# Reading a Binding Site: Grease Ringed by Acid

How do you grip a surface that is oily in the middle and negatively charged around the edge? An oily side chain suits the middle but gains little at the rim. A charged one may suit the rim but pays a price if it is buried in the middle. A binder for such a site has to place each kind of side chain where it belongs, often only one helix turn apart.

The target here is the chemotaxis phosphatase CheX-like domain-containing protein from an Alphaproteobacteria bacterium; the sequence shown may be one domain of it.

Target sequence: MKDINAARGRIADVVTMSVIETFNSMFGQDVSPGNRKPPVSPDNVVISCVKMLQGRSSLDFVFRFEMLLLLQAAGMIFTKEYIAQNPVHEDLACEIANIVCAKVKTYLNDEGYETEMGFPFVPKADEAKKLLHDQAVQMHFFYKDKDKKQGVGVAVNFTVV

The binder is a minibinder of 80 residues, and two of its helices face the target.

Starting binder sequence: SNEEGMTREERVRYHSKLVEMYLLQIDFALKFVGKEKRERKEEGKDTEKMRRLDEEVLEKARKSAEKVVELLEKILEDLA

In silico complex, binder last:
Amino acid sequence: MKDINAARGRIADVVTMSVIETFNSMFGQDVSPGNRKPPVSPDNVVISCVKMLQGRSSLDFVFRFEMLLLLQAAGMIFTKEYIAQNPVHEDLACEIANIVCAKVKTYLNDEGYETEMGFPFVPKADEAKKLLHDQAVQMHFFYKDKDKKQGVGVAVNFTVV
Amino acid sequence: SNEEGMTREERVRYHSKLVEMYLLQIDFALKFVGKEKRERKEEGKDTEKMRRLDEEVLEKARKSAEKVVELLEKILEDLA
Repeated sequence: MKDINAARGRIADVVTMSVIETFNSMFGQDVSPGNRKPPVSPDNVVISCVKMLQGRSSLDFVFRFEMLLLLQAAGMIFTKEYIAQNPVHEDLACEIANIVCAKVKTYLNDEGYETEMGFPFVPKADEAKKLLHDQAVQMHFFYKDKDKKQGVGVAVNFTVV
Repeated sequence: SNEEGMTREERVRYHSKLVEMYLLQIDFALKFVGKEKRERKEEGKDTEKMRRLDEEVLEKARKSAEKVVELLEKILEDLA
């Protein structure tokens, strides 16, 4: 069985391309990878997770979204009044994670890694901490909002467990 | 405009990306509205206001579908 750890750099490249493509394809938004960690208050973050299994190994993804990003993205799909009455942010965070990780799964399985992807979920209070490790690959993405100010974005972390 | 100076092949790729965008947005709107409606009915919370809001989202999705048709026509012209 092929060792997923040997592909960490290529997985990071696929995640990068997938996030950029997803935001462009789903929302018409240009996001850019960056070395700068966005300033993210815990109260303004929405988290979604995906676990991808290969035998006893797990490739664990944690997506952290600024709430503003998700609300702006939701405005492309829903009306403002709908959003005010229906908090869509967790389902949207899960759908974005699903799309991005499905592309990673396709890449890995095309390369013979034989992975299975779980359904995306919103972690319970301490569950996200358990999915993050000091050795996680960390990626950050940001975009300009409609007022052309650089917006806060999304962080994607993954770990082979 | 993003179309200015594009080759025929570049336009097809660009319009194809826009089609993908609208299709994904439509798909999510339909999944979410359907899920929320079922949950509201199971909990006895399905109000006339919420039904009207669902209809507005669905009308927005229908307009996105019209954009998909327009974009497909442009792609067909470039492939002709």

On the target, M26, F27, I77, F78, Y82, V88 and L92 supply the oily surface, while E81, D91 and E95 supply the negative charge. Helix 1 of the binder lays F28 and F32 over the oily part, with M21 and Q25 reaching the target's S25 and M26. Helix 2 brings L53, V57 and K60 to the target's E81, Y82, I77 and F78. Everything that follows, structures and outcomes alike, is a computer prediction that no experiment has tested.

Each candidate below is compared with the reference, meaning the best design so far.

## Y82, E95 and the G75–F78 stretch

Begin at the margin of helix 2. Binder D54 has only slight contact with the target's Y82. The substitution D54→L swaps its negative charge for an oily side chain. Could more grease near an aromatic ring help?

The candidate is a far poorer predicted binder, so D54 stays. The model no longer settles on a trustworthy placement, which leaves no new contacts to read. The slight contact D54 made does not explain so large a drop.

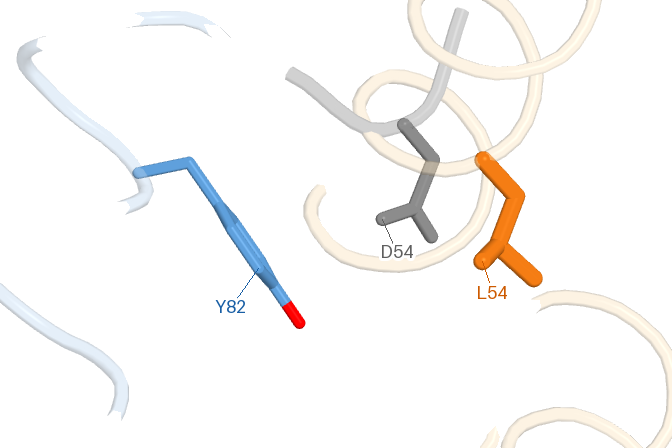
D54→L on the binder, with the old side chain in gray, the new one in orange and the target's Y82 in blue. Only one of the repeated predictions is pictured each time, with dashes for its possible hydrogen bonds; the text counts only contacts that most of the models share.

On helix 1, binder K31 has no steady contact with the target, although the acid E95 is in the neighborhood. K31→R keeps the positive charge on a larger side chain. Does that matter when the original touches nothing?

It does: the candidate is a better predicted binder and becomes the reference, carrying R31 forward. R31 now forms a salt bridge with the target's E95. The likely reason is simple attraction between opposite charges.

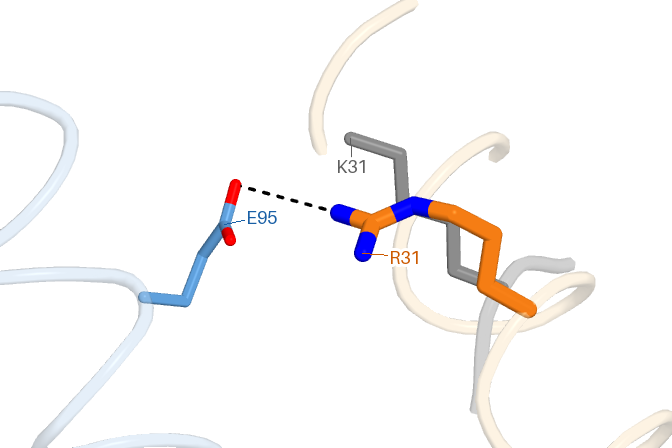
K31→R on the binder, shown with the target's E95.

Back on helix 2, binder K60 lies against the target's I77 and F78. K60→R again trades one positive side chain for another. Is this position as sensitive to the exchange?

The substitution is expected to enhance affinity, and R60 joins R31 in the reference. Its side chain hydrogen-bonds to the backbone of the target's G75 and F78. Elsewhere, binder F32 gains contact with the target's N86, binder F28 loses I77, and binder D27 comes near E95, an acid beside an acid. The new hydrogen bonds probably outweigh those losses.

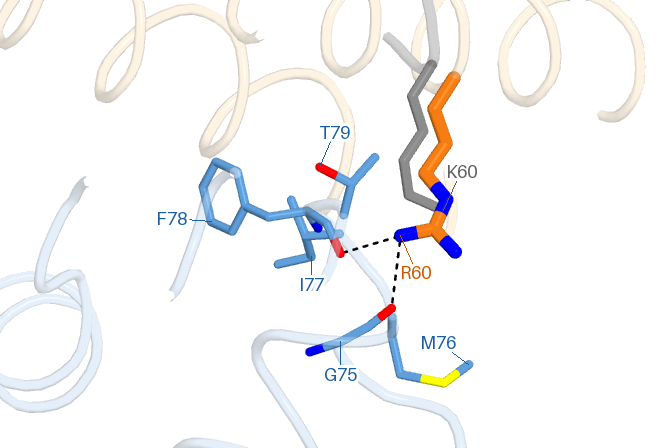
K60→R on the binder, shown with the target's G75, M76, I77, F78 and T79.

Binder V33, on helix 1, rests against the target's Y82. V33→L keeps the side chain oily and makes it slightly larger. Is there room for a little more?

The modelled interface deteriorates badly, and V33 is kept. No reliable pose emerges, so the leucine's contacts are unknown. Since both residues are oily, the difference in size or shape may be to blame.

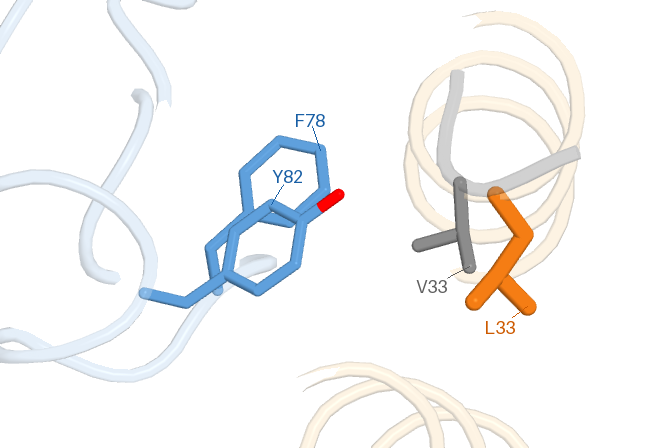
V33→L on the binder, laid onto the earlier design's pose, with the target's F78 and Y82.

## From the S25 end to the oily center

The next candidate carries four substitutions: M21→R, Q25→N, F32→Q and R60→K. In the reference, M21 shares a backbone-to-backbone hydrogen bond with the target's S25 and touches S25 and M26. Q25 hydrogen-bonds to the backbone of M26 and lies on I77. F32 covers F78, Y82, N86, V88 and D91, while R60 holds the backbone of G75 and F78. What happens when so much changes at once?

Almost nothing: the predicted binding is level with the reference, which stays unchanged. R21 bonds to the backbone of the target's N24 and S25, and K60 to that of G75, M76 and F78. N25 loses its bond to M26. Q32 gives up Y82 and N86 but hydrogen-bonds to D91. Gains and losses may cancel, though the combination cannot show which substitution does what.

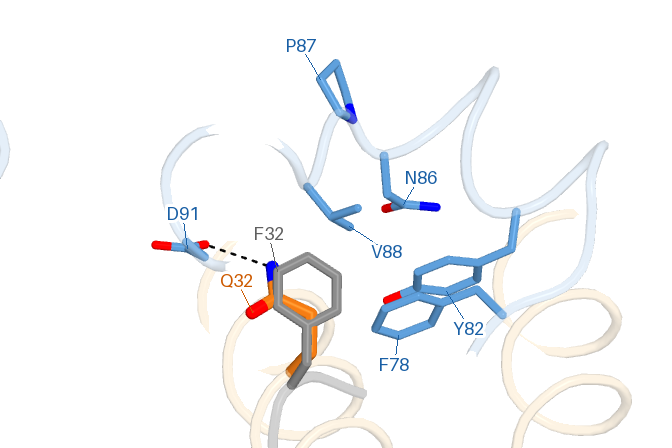
F32→Q on the binder, shown with the target's F78, Y82, N86, P87, V88 and D91.

Another group of four shares two of those changes: F32→Q, E39→K, L53→E and R60→K. F32 and R60 start from the contacts just described. E39 has no steady contact with the target, and L53 lies on the target's E81 and Q85. Will this set also leave the prediction level?

This time the candidate is expected to be a much weaker binder, and none of the four is adopted. The model offers no dependable pose. One suspect is L53→E, which would set an acid near the target's E81, but the substitutions were not separated, so the blame cannot be assigned.

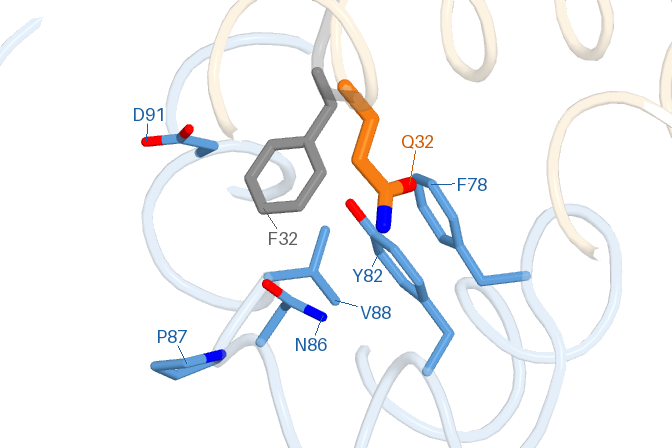
F32→Q on the binder, laid onto the earlier design's pose, with the target's F78, Y82, N86, P87, V88 and D91.

Now take Q25 by itself. Its side chain bonds to the backbone of the target's M26 and rests on I77. Q25→E barely alters the size but adds a negative charge. Can the acid fill the same role?

Not according to the model: the substitution is expected to reduce affinity sharply, and Q25 remains. The binding pose is no longer predicted with confidence. With size nearly constant, the added charge is the likeliest cause.

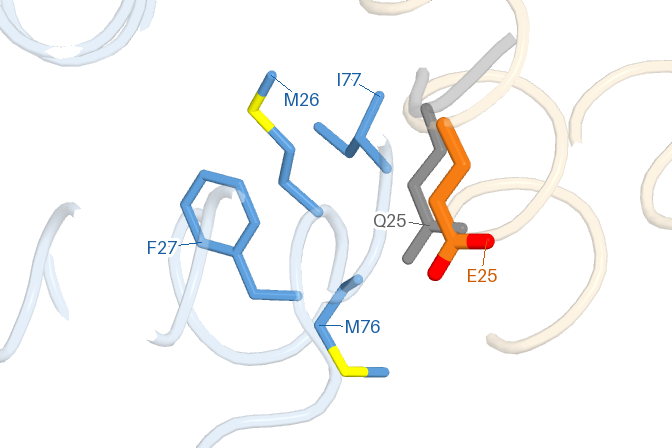
Q25→E on the binder, laid onto the earlier design's pose, with the target's M26, F27, M76 and I77.

On helix 2, binder V57 presses against the target's F78 and Y82. V57→R brings in a long, positively charged side chain. The target has acids nearby, so might the charge find a partner?

The candidate is a far poorer predicted binder, and V57 is retained. No convincing pose is left to show where the arginine goes. A charged group probably fits poorly between two aromatic side chains.

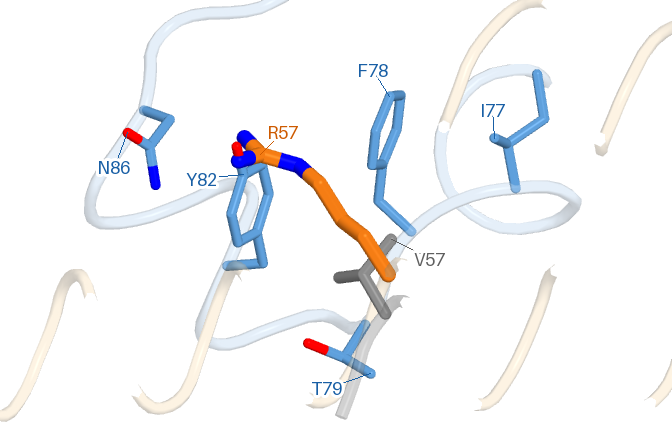
V57→R on the binder, laid onto the earlier design's pose, with the target's I77, F78, T79, Y82 and N86.

## The acid at D91, the S25 end and helix 2

Binder K35, on helix 1, forms a salt bridge with the target's D91. K35→R preserves the charge, just as K31→R did one turn earlier. Should the same exchange give the same result?

Here the modelled interface deteriorates severely, and K35 stays. The pose is lost, and the old contacts do not explain why, since arginine could in principle pair with D91 too. The larger side chain may not be accommodated.

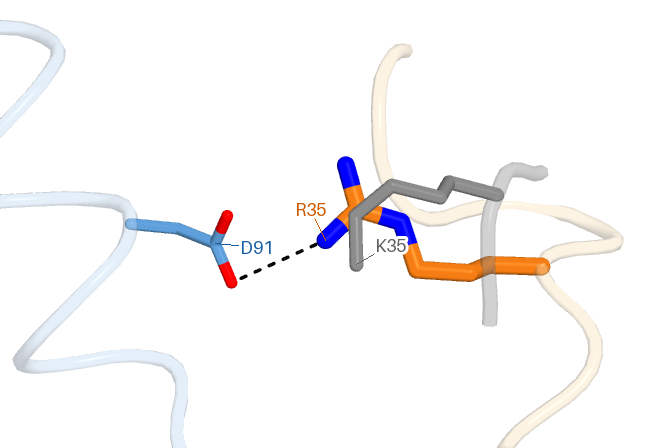
K35→R on the binder, shown with the target's D91.

M21→R has appeared only in company, so consider it alone. Binder M21 touches the target's S25 and M26 and shares a backbone-to-backbone hydrogen bond with S25. What does a long, charged side chain do at this end of helix 1?

Alone, it makes a better predicted binder, and R21 enters the reference beside R31 and R60. Its side chain bonds to the backbone of the target's N24 and S25 and also touches S25, M26, F27 and G28. Binder E20 loses its contact with S25. The added polar bonds are a plausible source of the gain.

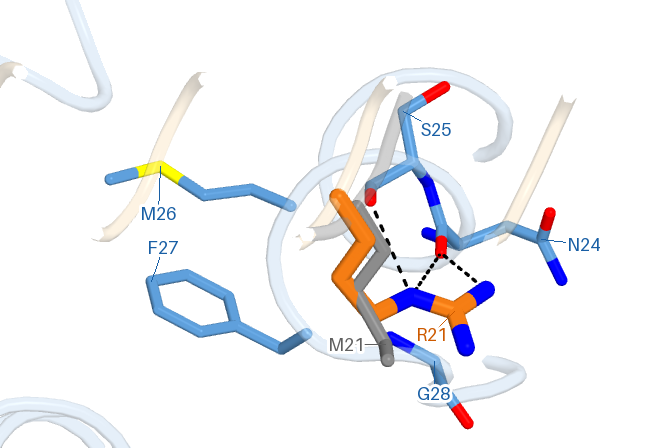
M21→R on the binder, shown with the target's N24, S25, M26, F27 and G28.

Position 25 comes up again with Q25→H. Glutamine still bonds to the backbone of the target's M26 and lies on I77. Histidine can also form hydrogen bonds, and its ring offers a flat surface. Is that enough to replace it?

Alone, the histidine is expected to make a much weaker binder, and Q25 is kept. The model finds no firm placement. Its chemistry looks compatible, so the contacts give no clear reason.

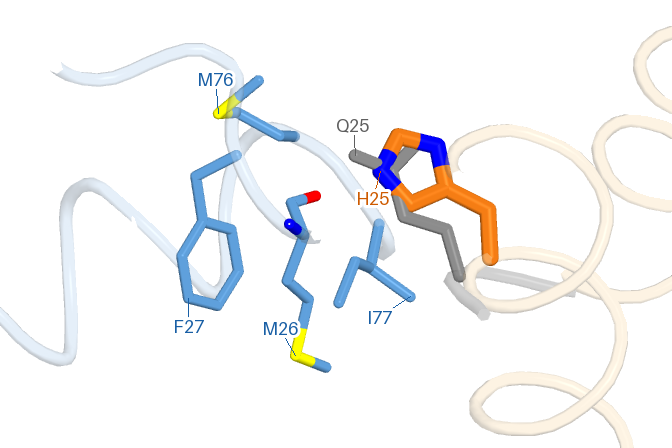
Q25→H on the binder, laid onto the earlier design's pose, with the target's M26, F27, M76 and I77.

Binder M50, on helix 2, lies against the target's Q85. M50→A cuts the side chain short. How much does this outlying contact contribute?

Very little, it seems: predicted affinity is essentially unchanged, and the reference keeps M50. A50 has no steady contact with the target, while binder R60 picks up I77. That gain may offset the loss.

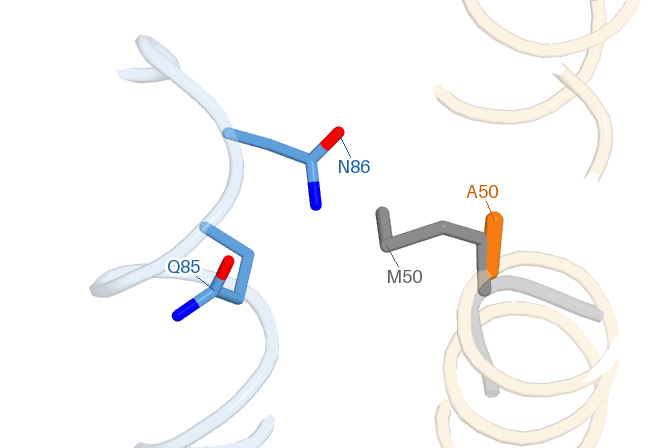
M50→A on the binder, shown with the target's Q85 and N86.

Four substitutions now arrive together: Q25→H, K49→E, R60→K and S64→K. Q25 and R60 keep the roles already described. K49 has only faint contact with the target's E81 and Q85, and S64 has no steady contact. Can histidine, so costly alone, fare differently in this setting?

The combination is a better predicted binder, and all four substitutions are carried forward. H25 bonds to the backbone of the target's M26 and rests on I77, just as glutamine did. K60 holds the backbone of G75 and F78 and adds I77, while K64 bonds to the backbone of M76. Against that, E49 sits near the acid E81, R21 loses G28 and F32 loses N86. The extra contacts from the two lysines may help, but no single substitution can be given the credit.

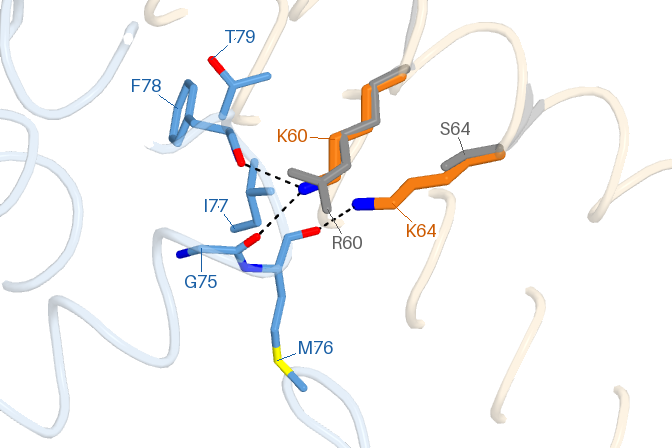
R60→K and S64→K on the binder, shown with the target's G75, M76, I77, F78 and T79.

## The oily center and its two ends

Binder A29, on helix 1, makes slight contact with the target's I77 and F78. A29→G removes its small side chain. Does such a light touch count?

The prediction comes out about even, so A29 stays in the reference. G29 keeps the same slight contacts, although its neighbor F28 loses I77. With so little removed, a small effect is unsurprising.

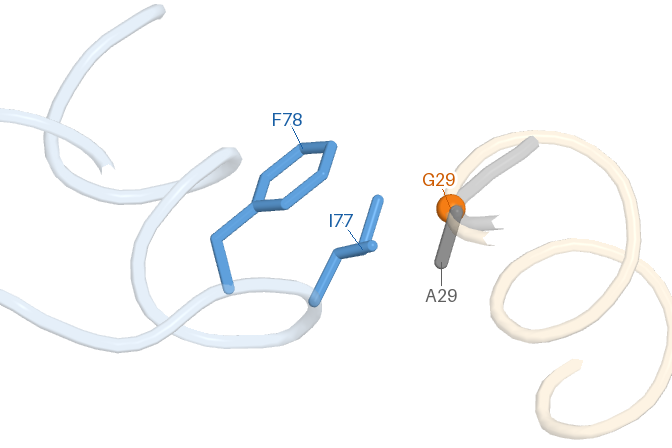
A29→G on the binder, shown with the target's I77 and F78.

V57→R brought a positive charge to the target's F78 and Y82. V57→D brings a smaller, negative side chain to the same place. Does the sign or size of the charge change the answer?

The candidate is a poorer predicted binder, though the drop is less severe than with arginine, and V57 stays. D57 touches F78, T79 and Y82 and hydrogen-bonds to both the backbone and the side chain of T79. Binder A29 gains F78 and F32 gains N86, but E36 comes near the acid D91 and K60 loses its bond to G75. The likely cost is burying a charge against oily surface, which would fit both substitutions.

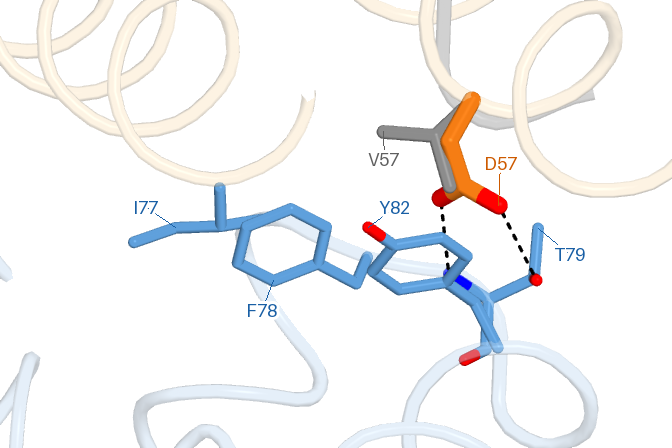
V57→D on the binder, shown with the target's I77, F78, T79 and Y82.

Binder F28 sits at the center, touching the target's I77, F78, D91, L92 and E95. F28→W offers a larger aromatic surface that can also hydrogen-bond. Would more of both be an improvement?

The substitution is expected to reduce affinity, and F28 remains. W28 keeps all five contacts and adds a hydrogen bond to D91, and binder F32 gains P87. Yet K35 loses its salt bridge with D91, and R21 loses F27. The bulkier ring may disturb its neighbors more than it helps.

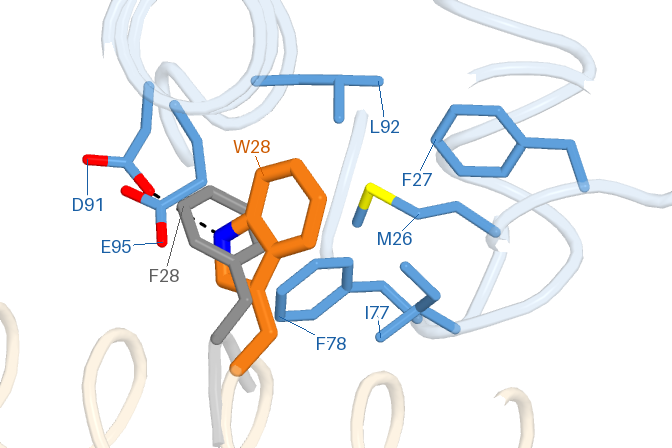
F28→W on the binder, shown with the target's M26, F27, I77, F78, D91, L92 and E95.

Is R21 still earning its place now that its surroundings have changed? In the reference it bonds to the backbone of the target's N24 and S25 and touches S25, M26 and F27. R21→M restores the original residue.

The two are predicted to bind about equally well, and the reference keeps R21. M21 touches M26 and F27 but loses both hydrogen bonds and the contact with S25. Arginine's earlier advantage may therefore depend on the rest of the design.

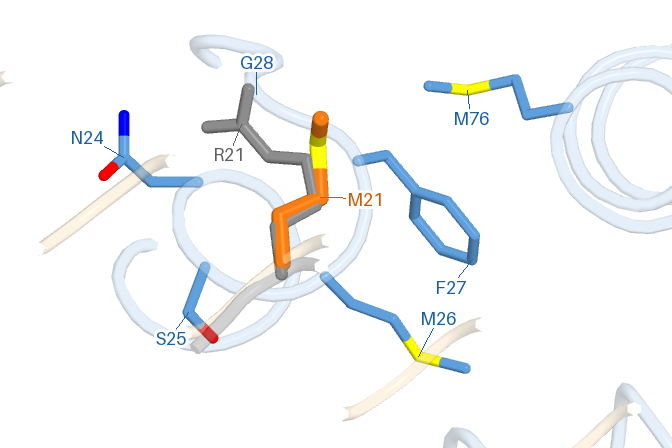
R21→M on the binder, shown with the target's N24, S25, M26, F27, G28 and M76.

Binder K60 bonds to the backbone of the target's G75 and F78 and lies on I77. K60→V removes the charge and the reach, leaving a short oily side chain. How much of the predicted binding rests on those bonds?

Less than they suggest: there is no clear change, and K60 stays in the reference. V60 makes only light contact with I77 and T79. The contacts do not explain why losing the bonds costs so little; other positions, such as K64, may compensate.

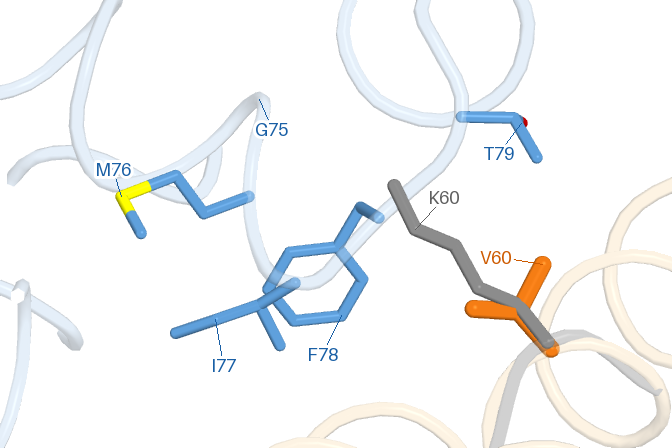
K60→V on the binder, shown with the target's G75, M76, I77, F78 and T79.

## The complete interface

The best design overall is the reference that emerged from the combination of Q25→H, K49→E, R60→K and S64→K. Compared with the starting binder, it carries M21→R, Q25→H, K31→R, K49→E and S64→K, with position 60 back to its original lysine. It is a far better predicted binder than the start, and its modelled pose is confident.

Final binder sequence: SNEEGMTREERVRYHSKLVERYLLHIDFALRFVGKEKRERKEEGKDTEEMRRLDEEVLEKARKKAEKVVELLEKILEDLA

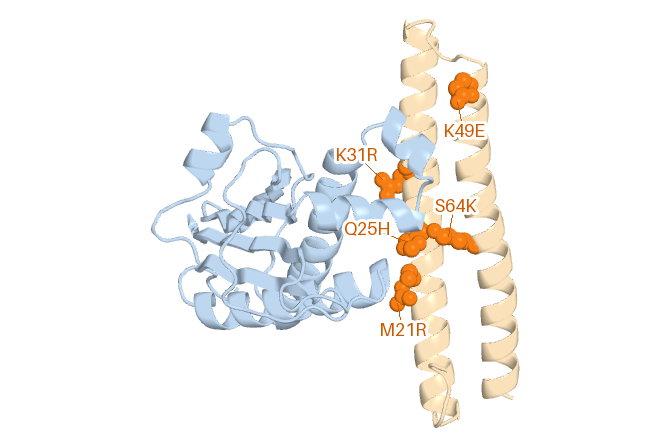
The whole final complex, with the target in pale blue, the binder in pale orange and the side chains that differ from the start as orange spheres.

## What this target wants from a binder

The predictions favor an oily center of carefully chosen size. F28 covers the target's I77, F78 and L92, and tryptophan does worse there. V33 and V57 meet Y82: leucine is much worse at 33, and a charge of either sign is worse at 57. F32 spans F78, Y82 and V88, but glutamine there was tried only within groups, with mixed results, so its importance is unproven. The same caution applies to L53, where glutamate appeared only in a group that failed.

Around that center, the predictions favor positive charge facing the target's acids, but the exact residue matters. Arginine is better at 31, where it meets E95; lysine is much better at 35, where it meets D91. Matching the charge is not sufficient by itself.

At the edges, side chains that reach the target's backbone look useful but not always essential. Arginine at 21 helps in one setting and is matched by methionine in another. At 60, arginine first improves on lysine, yet lysine returns in a successful group and valine later does about as well. K64 and E49 were tested only in that group, so their separate effects remain unknown.

Position 25 calls for a side chain that bonds to the backbone of M26, and glutamate is a poor choice. Histidine depends on context, failing alone but succeeding with its three partners. Positions 29 and 50 tolerate trimming, whereas D54 is best left alone despite its slight contact. The broad lesson is to keep charge out of the oily center, avoid enlarging side chains that already fit, and test a promising substitution again when its surroundings change.